The starting design is a nanobody modelled against the MGS-like domain of the carbamoyl phosphate synthase large chain from Clostridium perfringens.

Target: MYTGDKGKTILATIKKHDKKEFMELSKDLDKLGYNFIATTGTANELREAGIDAKEVRRIGEESPNIMDLIKNKEIDLVVNTPTKANDSKRDGFHIRRAAIERNIGVMTSLDTLKALVELQKEGAHNRELEVFNLI

Starting nanobody: QVQLQESGGGLVQAGGSLRLSCAASGITLRGNSVAWYRQTPGKQRERIAIITMGGKILYVDSVKGRFTISRDDAKNTMYLQMNSLIPEDTAVYYCNLRFLEGVRWYDFWGRGTQVTVSS

Predicted structure:
């Protein structure tokens, strides 16, 4: 059962005000063959938009959680839009650092994600996700 | 060993119809996401129809109203009914199954079947 092509998996942690734009981009990413893992609220919104998603627990919650997935290299791209306020600010920092330490691409801006989607629609190779490492 | 096998492609005149089939072995379609893609030379594969794990059916605008995706879980087979075909529908058509194991997604693909629509 493990002989299929491993899909490109996106971990999405998206602040409330960015979710509408993210869902539109996610439709394009879904069509391009990307798969989604997200926290409960984002996962539910992905499913309502017609995009399959696997739910994951937040950092600091019981294993398996976001940090376990990053450490085990289950994630190919992190999309984390910063929150205005602060509780999620600390989680975002830890997520981004853990991803960078493991050479997982990190995007903190939907404008950057949008540019990537547009490049990929024009036939750009998947390896261009790797140049979007923030560190 | 997982296999997806497309059939039903061929040459058809514009305005005609074809029904593509994709038989799966080594994996069940039930509970998994299934889709049809197509590809023309020099372009990326385009997903044109999907049934999500939750059963939602979506089409790209260029095929809405003309194509119908379906599946028969008892036969472990998915289908694409293609009506009102136009020359722009000429492509290699691939079936796809998306499988989730734990937190890891896997994609399985057929080898493709050629559809050619003549004017």
């Amino acid at each position: 059962m493990y002989t299929g092509d491993k899909g490109k998996t996106i971990l999405a942690t998206i602040k409330k005000h960015d979710k509408k734009e993210f869902m539109e981009l996610s439709k394009d990413l879904d069509k391009l063959g990307y798969n989604f893992i997200a926290t409960t609220g984002t996962a539910n919104e992905l499913r309502e938009a017609g995009i399959d998603a696997k739910e994951v627990r937040r950092i600091g919650e019981e294993s398996p959680n976001i940090m376990d997935l990053i450490k085990n290299k289950e994630i190919d791209l992190v999309v984390n839009t910063p929150t205005k306020a602060n509780d999620s600010k600390r989680d975002g920092f830890h997520i981004r650092r853990a991803a960078i330490e493991r050479n997982i691409g990190v995007m903190t801006s939907l404008d950057t994600l949008k540019a990537l989607v547009e490049l990929q629609k024009e036939g750009a190779h998947n390896r261009e996700l790797e140049v979007f490492n923030l560190i | 060993q997982v296999q997806l096998q497309e059939s039903g492609g061929g040459l058809v005149q514009a305005g005609g119809s074809l029904r593509l089939s994709c038989a799966a072995s080594g994996i069940t379609l039930r509970g998994n996401s299934v889709a049809w893609y197509r590809q023309t030379p020099g372009k990326q594969r385009e997903r044109i129809a999907i049934i999500t794990m939750g059963g939602k059916i979506l089409y790209v605008d260029s095929v809405k109203g003309r194509f119908t995706i379906s599946r028969d879980d008892a036969k472990n087979t998915m289908y694409l009914q293609m009506n009102s075909l136009i020359p722009e529908d000429t492509a290699v058509y691939y079936c796809n199954l998306r499988f989730l194991e734990g937190v890891r997604w896997y994609d399985f693909w057929g080898r493709g079947t050629q559809v050619t629509v003549s004017s």

Numbering runs sequentially along each chain. CDR3 lies along the target's N-terminal loop and reaches the strand around target Asn35. CDR1 and CDR2 meet the loop around target Asp52, while framework Arg47 pairs with target Asp30.

All structures and effects here are computed predictions, and real binding may differ. Each design is compared with the parent sequence, the best one so far.

## Design 1

Problem: Binder Arg98 forms a salt bridge with target Asp30 and a hydrogen bond with Asn35; Gly102 grazes target Lys54. How would you characterise the impact of R98S+G102W on the bound state?

Solution: The modelled bound state is greatly destabilised, with no reliable pose. Losing arginine's charge or crowding the CDR3 loop with tryptophan could each be responsible.

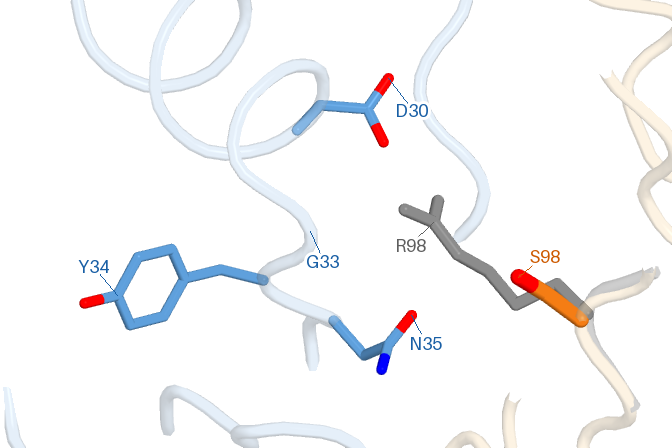
R98S overlaid on the parent's pose near target Asp30 and Asn35, with the old side chain gray, the new one orange and target residues blue. These views use one predicted model apiece and draw its polar contacts as dashes; only those that persist from model to model count as bonds in the text.

## Design 2

Problem: Binder Thr52 brushes target Gly50 and Asp52; Phe99 has no steady contact. Is the effect of T52D+F99Y on affinity positive, negative, or null?

Solution: Strongly negative in the prediction, which finds no dependable pose. The new aspartate may repel target Asp52, though F99Y could contribute.

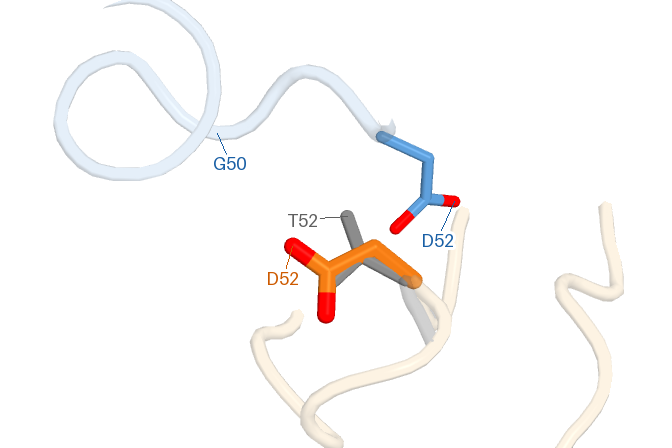
T52D overlaid on the parent's pose near target Gly50 and Asp52.

## Design 3

Problem: Binder Leu100 rests against target Lys54. Assess whether L100S damages binding to the target.

Solution: It doesn't; predicted binding is about the same. Ser100 and the backbone of binder Gly102 hydrogen-bond to target Lys54, plausibly offsetting the lost packing. The parent sequence stays.

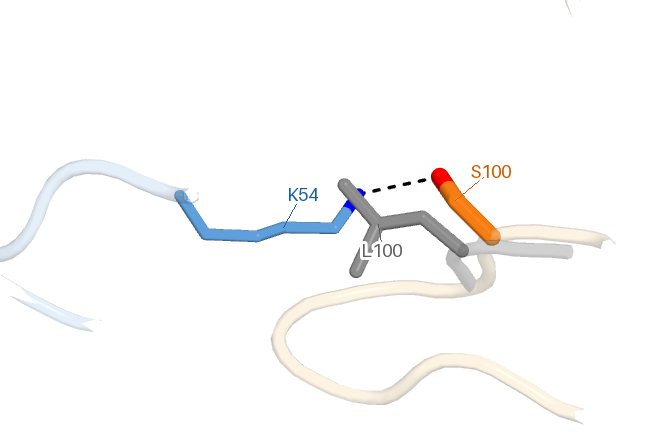
L100S beside target Lys54.

## Design 4

Problem: Binder Arg98 engages target Asp30 and Asn35, and Tyr106 lies against target Tyr2. How would R98F+Y106I affect the bound state?

Solution: It is predicted to be severely destabilised, leaving the pose uncertain. Phenylalanine cannot form a salt bridge, a likely cost, but Y106I may share the blame.

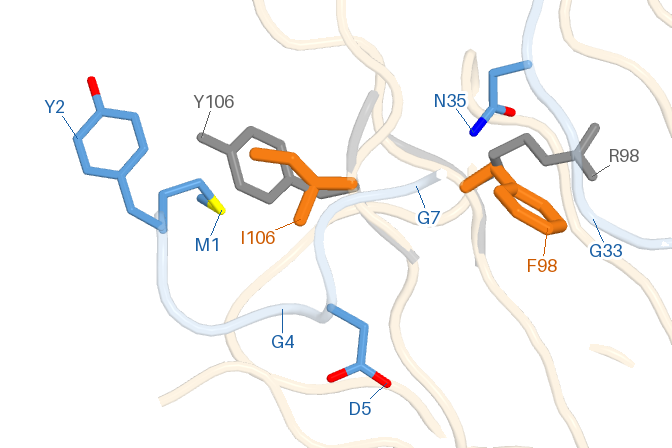
R98F+Y106I overlaid on the parent's pose near target Tyr2, Asp5 and Asn35.

## Design 5

Problem: Binder Thr52 lightly touches target Gly50 and Asp52, and Gly54 grazes the same aspartate. Is the effect of T52S+G54A on affinity positive, negative, or null?

Solution: Positive, as modelled. Ser52 settles against target Gly50, Ala54 skims target Arg47 and Asp52, and binder Arg104 gains a hydrogen bond to the target's Lys73 backbone. Small side chains may suit this close approach. Both replacements enter the parent sequence.

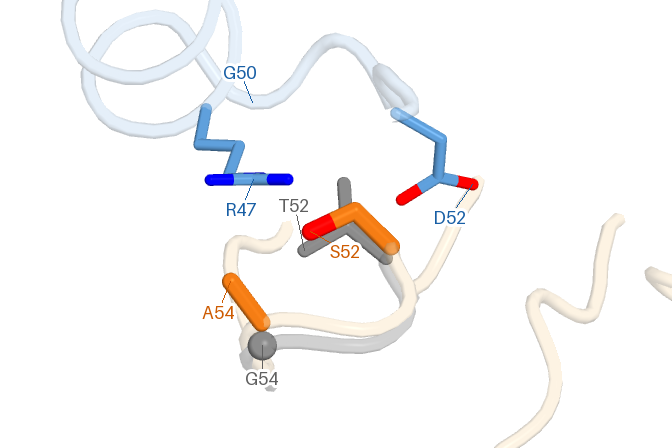
T52S+G54A near target Arg47, Gly50 and Asp52.

## Design 6

Problem: Binder Ser33 hydrogen-bonds to target Asp52, and Gly102 just reaches target Lys54. Assess whether S33Y+G102D damages binding.

Solution: It does; predicted binding suffers badly, and no convincing pose emerges. Tyrosine may be too large for serine's place, or the loop may need glycine at 102.

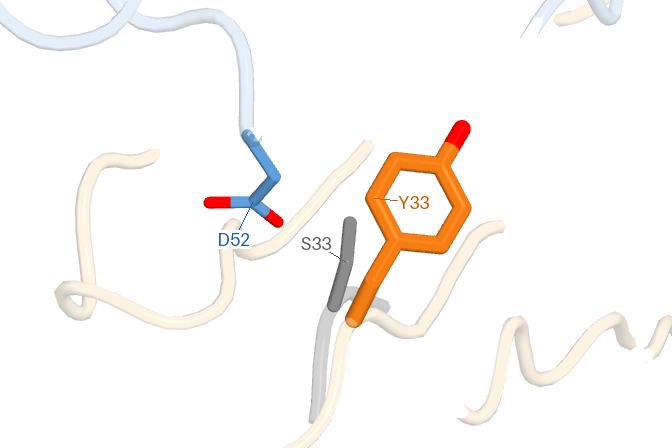
S33Y overlaid on the parent's pose beside target Asp52.

## Design 7

Problem: In the current parent sequence, Glu101 has no steady contact, and Asp107 shares a backbone hydrogen bond with target Asp5. How would you characterise the impact of E101V+D107T on the bound state?

Solution: The modelled bound state is stabilised. Val101 meets target Tyr2, Thr107 keeps the backbone bond, and binder Arg98 adds a salt bridge to target Asp52. Shedding two negative charges near an acidic surface may help. Both replacements are carried forward.

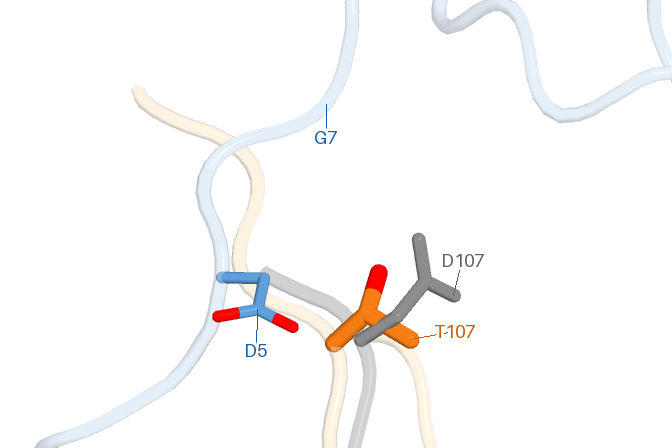
D107T near target Asp5 and Gly7.

## Design 8

Problem: Binder Met53 lies against target Asp52 and bonds to it through its backbone. Binder Lys56 touches target Gly50 and Glu48, hydrogen-bonding to the latter's backbone. Is the effect of M53I+K56H on affinity positive, negative, or null?

Solution: Negative, by prediction. Ile53 keeps methionine's contacts, but His56 leaves target Glu48 for the backbone of target Arg47, and binder Arg98 loses its bridge to Asp52. Lysine's reach and charge may matter, though neither replacement is isolated.

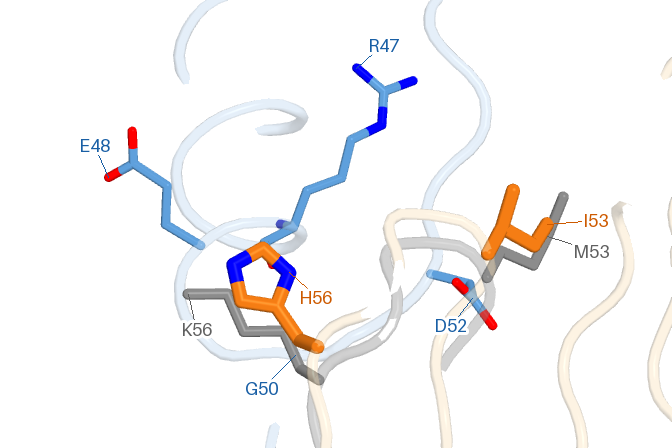
M53I+K56H near target Arg47, Glu48, Gly50 and Asp52.

## Design 9

Problem: Binder Tyr106 now only skims target Gly4 and Asp5. Assess whether Y106S damages binding.

Solution: It does; modelled binding suffers. Ser106 barely reaches target Asp5, while binder Arg98 loses its bridge to target Asp52 and Arg104 no longer packs against target Glu74. A large side chain here may support the surrounding loop.

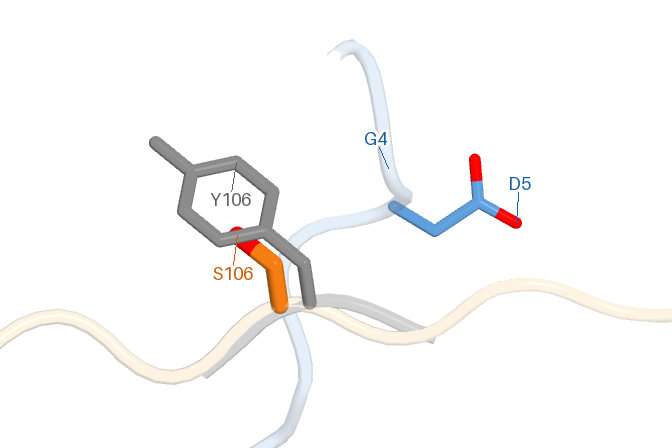
Y106S near target Gly4 and Asp5.

## Design 10

Problem: Binder Ser52 sits lightly against target Gly50 and Asp52. Binder Arg98 bridges target Asp30 and Asp52 and bonds to Asn35. What does S52T+R98K do to the bound state?

Solution: It is essentially unaltered in the prediction. Thr52 packs against target Gly50, and Lys98 keeps the Asn35 bond but neither salt bridge. Positive charge near these aspartates may suffice without direct pairing. Neither replacement is kept.

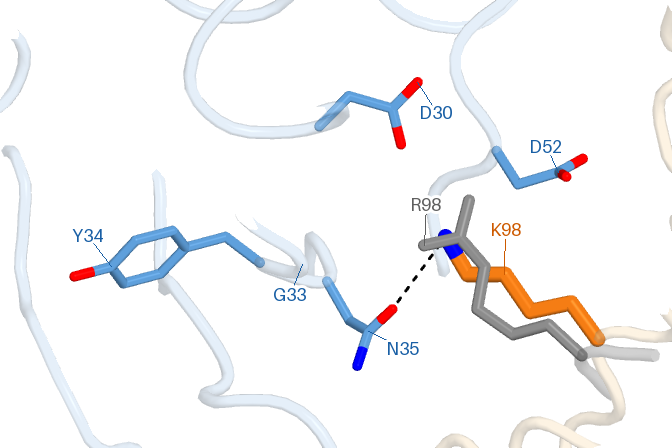
R98K near target Asp30, Asn35 and Asp52.

## Design 11

Problem: Binder Leu100 leans on target Lys54. Is the effect of L100D on affinity positive, negative, or null?

Solution: The predicted effect is negative, although Asp100 forms a salt bridge with target Lys54. Binder Lys56 loses its bond to target Glu48, and Arg104 approaches the like-charged target Lys6. Since serine was tolerated earlier, the added charge is a likelier problem than leucine's removal.

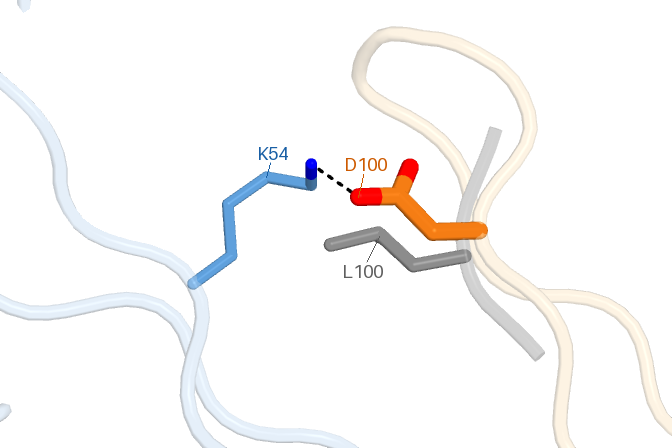
L100D beside target Lys54.

## Design 12

Problem: Binder Thr107 pairs backbone to backbone with target Asp5, and Phe108 covers target Thr3 and Gly4. Assess whether T107S+F108Y damages binding.

Solution: It doesn't; predicted binding is stable. Ser107 preserves the pairing, while Tyr108 reaches target Tyr2 and hydrogen-bonds to the Thr3 and Gly4 backbone. Such bonds may merely replace bonds to water. The parent sequence is retained.

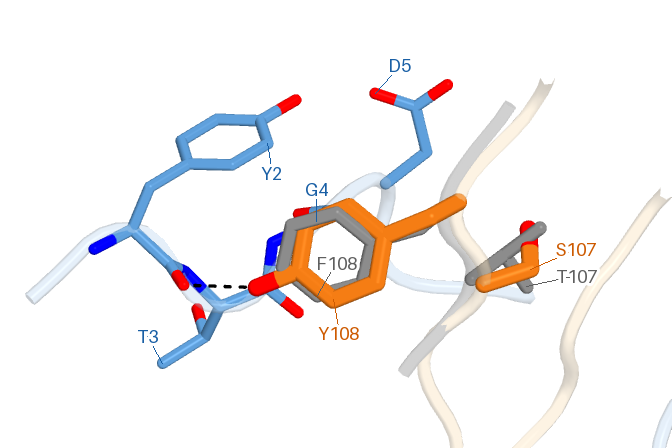
T107S+F108Y along target Tyr2, Thr3, Gly4 and Asp5.

## Design 13

Problem: Binder Ser52 grazes target Gly50 and Asp52, and Leu100 contacts target Lys54. How would you characterise the impact of S52K+L100I on the bound state?

Solution: The computed bound state is destabilised. Ile100 still contacts target Lys54 and Lys52 forms a salt bridge with target Asp30, but the pose shifts. Binder Ser33 and Lys56 lose their hydrogen bonds, suggesting that the long lysine displaces its neighbours, though L100I may contribute.

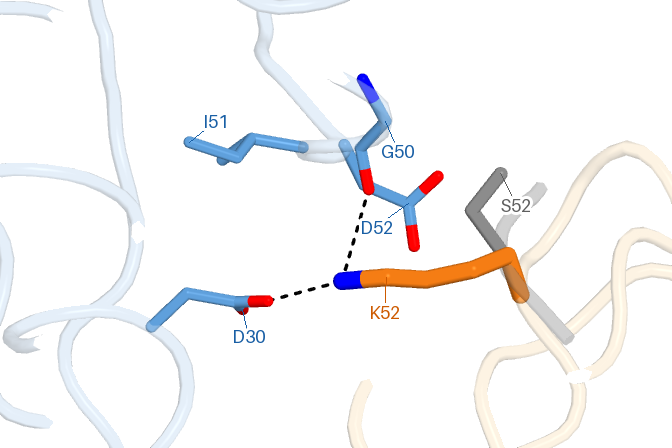
S52K near target Asp30, Gly50 and Asp52.

## Design 14

Problem: Binder Ala54 just touches target Asp52, and Tyr106 brushes target Gly4 and Asp5. Is the effect of A54Y+Y106H on affinity positive, negative, or null?

Solution: Sharply negative, as predicted. Tyr54 hydrogen-bonds to target Arg47 and the Ala53 backbone, His106 scarcely touches target Asp5, and binder Arg98 loses its bridge to Asp52. Bulk at 54 or weaker loop support at 106 could outweigh the new bonds.

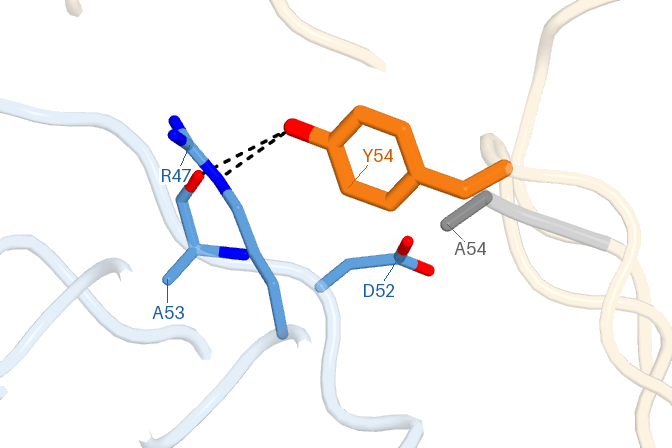
A54Y near target Arg47, Asp52 and Ala53.

## Design 15

Problem: Binder Tyr106 makes only glancing contact with target Gly4 and Asp5. Assess whether Y106R damages binding.

Solution: It doesn't; modelled binding holds about level. Arg106 lies against target Lys6 and pairs with Glu74, while binder Val103 loses contact with that glutamate. Arginine may supply the bulk that serine lacked. Tyrosine stays in the parent sequence.

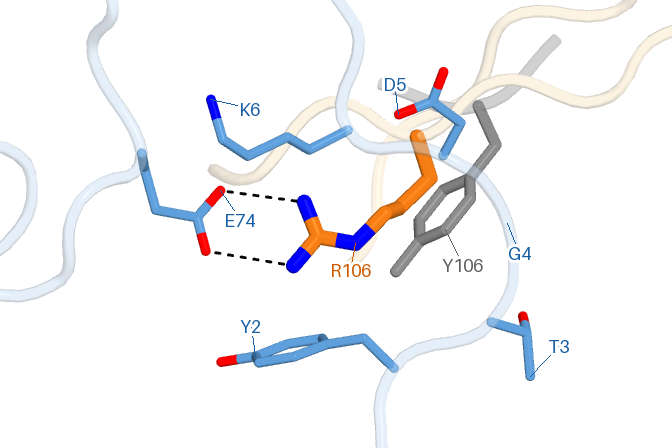
Y106R near target Gly4, Asp5, Lys6 and Glu74.

## Design 16

Problem: Binder Leu58 rests on target Gly50. How would L58K affect the bound state?

Solution: It is destabilised in the prediction. Lys58 bonds to the backbone of target Ala49 but gives up the Gly50 contact, and binder Arg98 loses its bridge to target Asp52. The exposed backbone at this glycine seems to prefer a nonpolar cover.

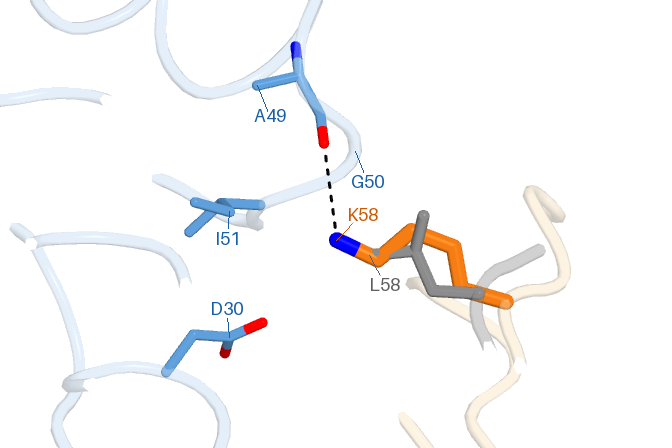
L58K near target Ala49 and Gly50.

## Design 17

Problem: Binder Met53 packs against target Asp52 and bonds to it through its backbone. Is the effect of M53H on affinity positive, negative, or null?

Solution: The computed effect is strongly negative. His53 retains both interactions, though binder Lys56 loses packing with target Glu48 and Arg98 its bridge to Asp52. Milder setbacks share those losses, so the contacts do not explain the size of the drop.

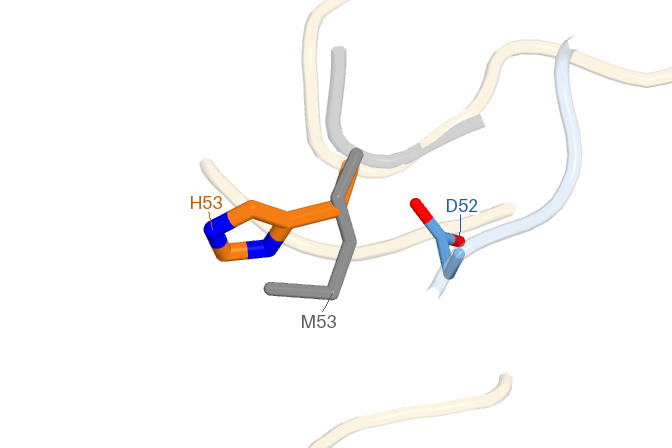
M53H beside target Asp52.

## Design 18

Problem: Binder Trp105 lies across target Asn35, Asp52 and Ala53. Assess whether W105F damages binding.

Solution: It doesn't; predicted binding improves. Phe105 keeps those contacts and adds target Lys54, while binder Tyr106 and Phe108 gain packing against target Lys6 and Tyr2. The smaller ring probably lets CDR3 seat more closely, despite hydrogen bonds lost by binder Lys56 and Arg98. The replacement is kept.

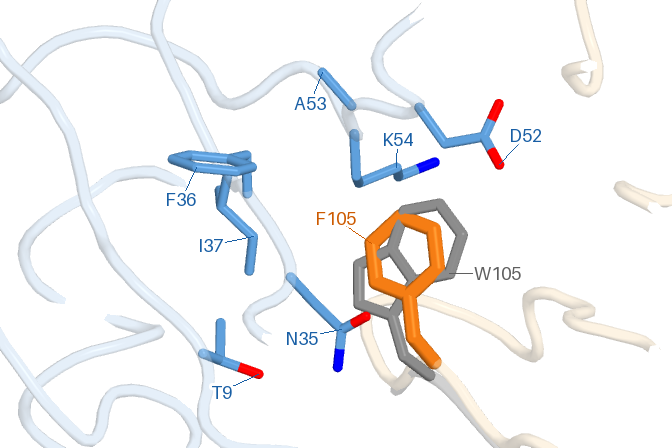
W105F among target Asn35, Asp52, Ala53 and Lys54.

## What the target wants

The best design carries T52S+G54A+E101V+W105F+D107T. It is predicted to bind far better than the starting nanobody, with a confidently modelled interface.

Final nanobody: QVQLQESGGGLVQAGGSLRLSCAASGITLRGNSVAWYRQTPGKQRERIAIISMAGKILYVDSVKGRFTISRDDAKNTMYLQMNSLIPEDTAVYYCNLRFLVGVRFYTFWGRGTQVTVSS

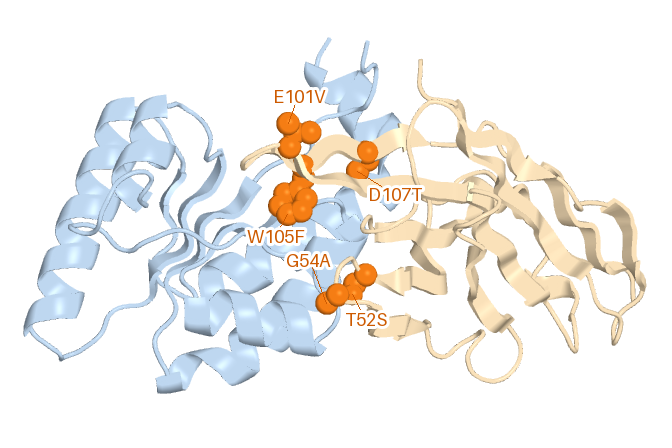
The final complex, with the target pale blue, the binder pale orange and side chains changed from the start as orange spheres.

The predictions favor positive charge facing the target's acidic residues: binder Arg47 at Asp30, Arg98 at Asp30 and Asp52, Lys56 at Glu48, and Arg104 at Glu74. Lysine appears tolerable at 98. Around target Gly50 and Asp52, they favor Ser33, small residues at binder positions 52 and 54, methionine at 53 and nonpolar leucine at 58.

In CDR3, phenylalanine is preferred over tryptophan at 105, with Val103 packing against target Lys54, Leu69 and Glu74. A large residue at 106, the backbone of 107 and an aromatic ring at 108 line the target's N-terminal loop. Uncharged residues are favored at 101 and 107, although these were changed only together.

The predictions argue against aspartate at binder position 100, histidine at 53, lysine at 58 and serine at 106. Paired replacements also cast doubt on charge at 52, bulk at 33 or 54, uncharged residues at 98 and replacing Gly102. A new salt bridge or hydrogen bond is not enough by itself, since several designs gain one and still lose predicted affinity.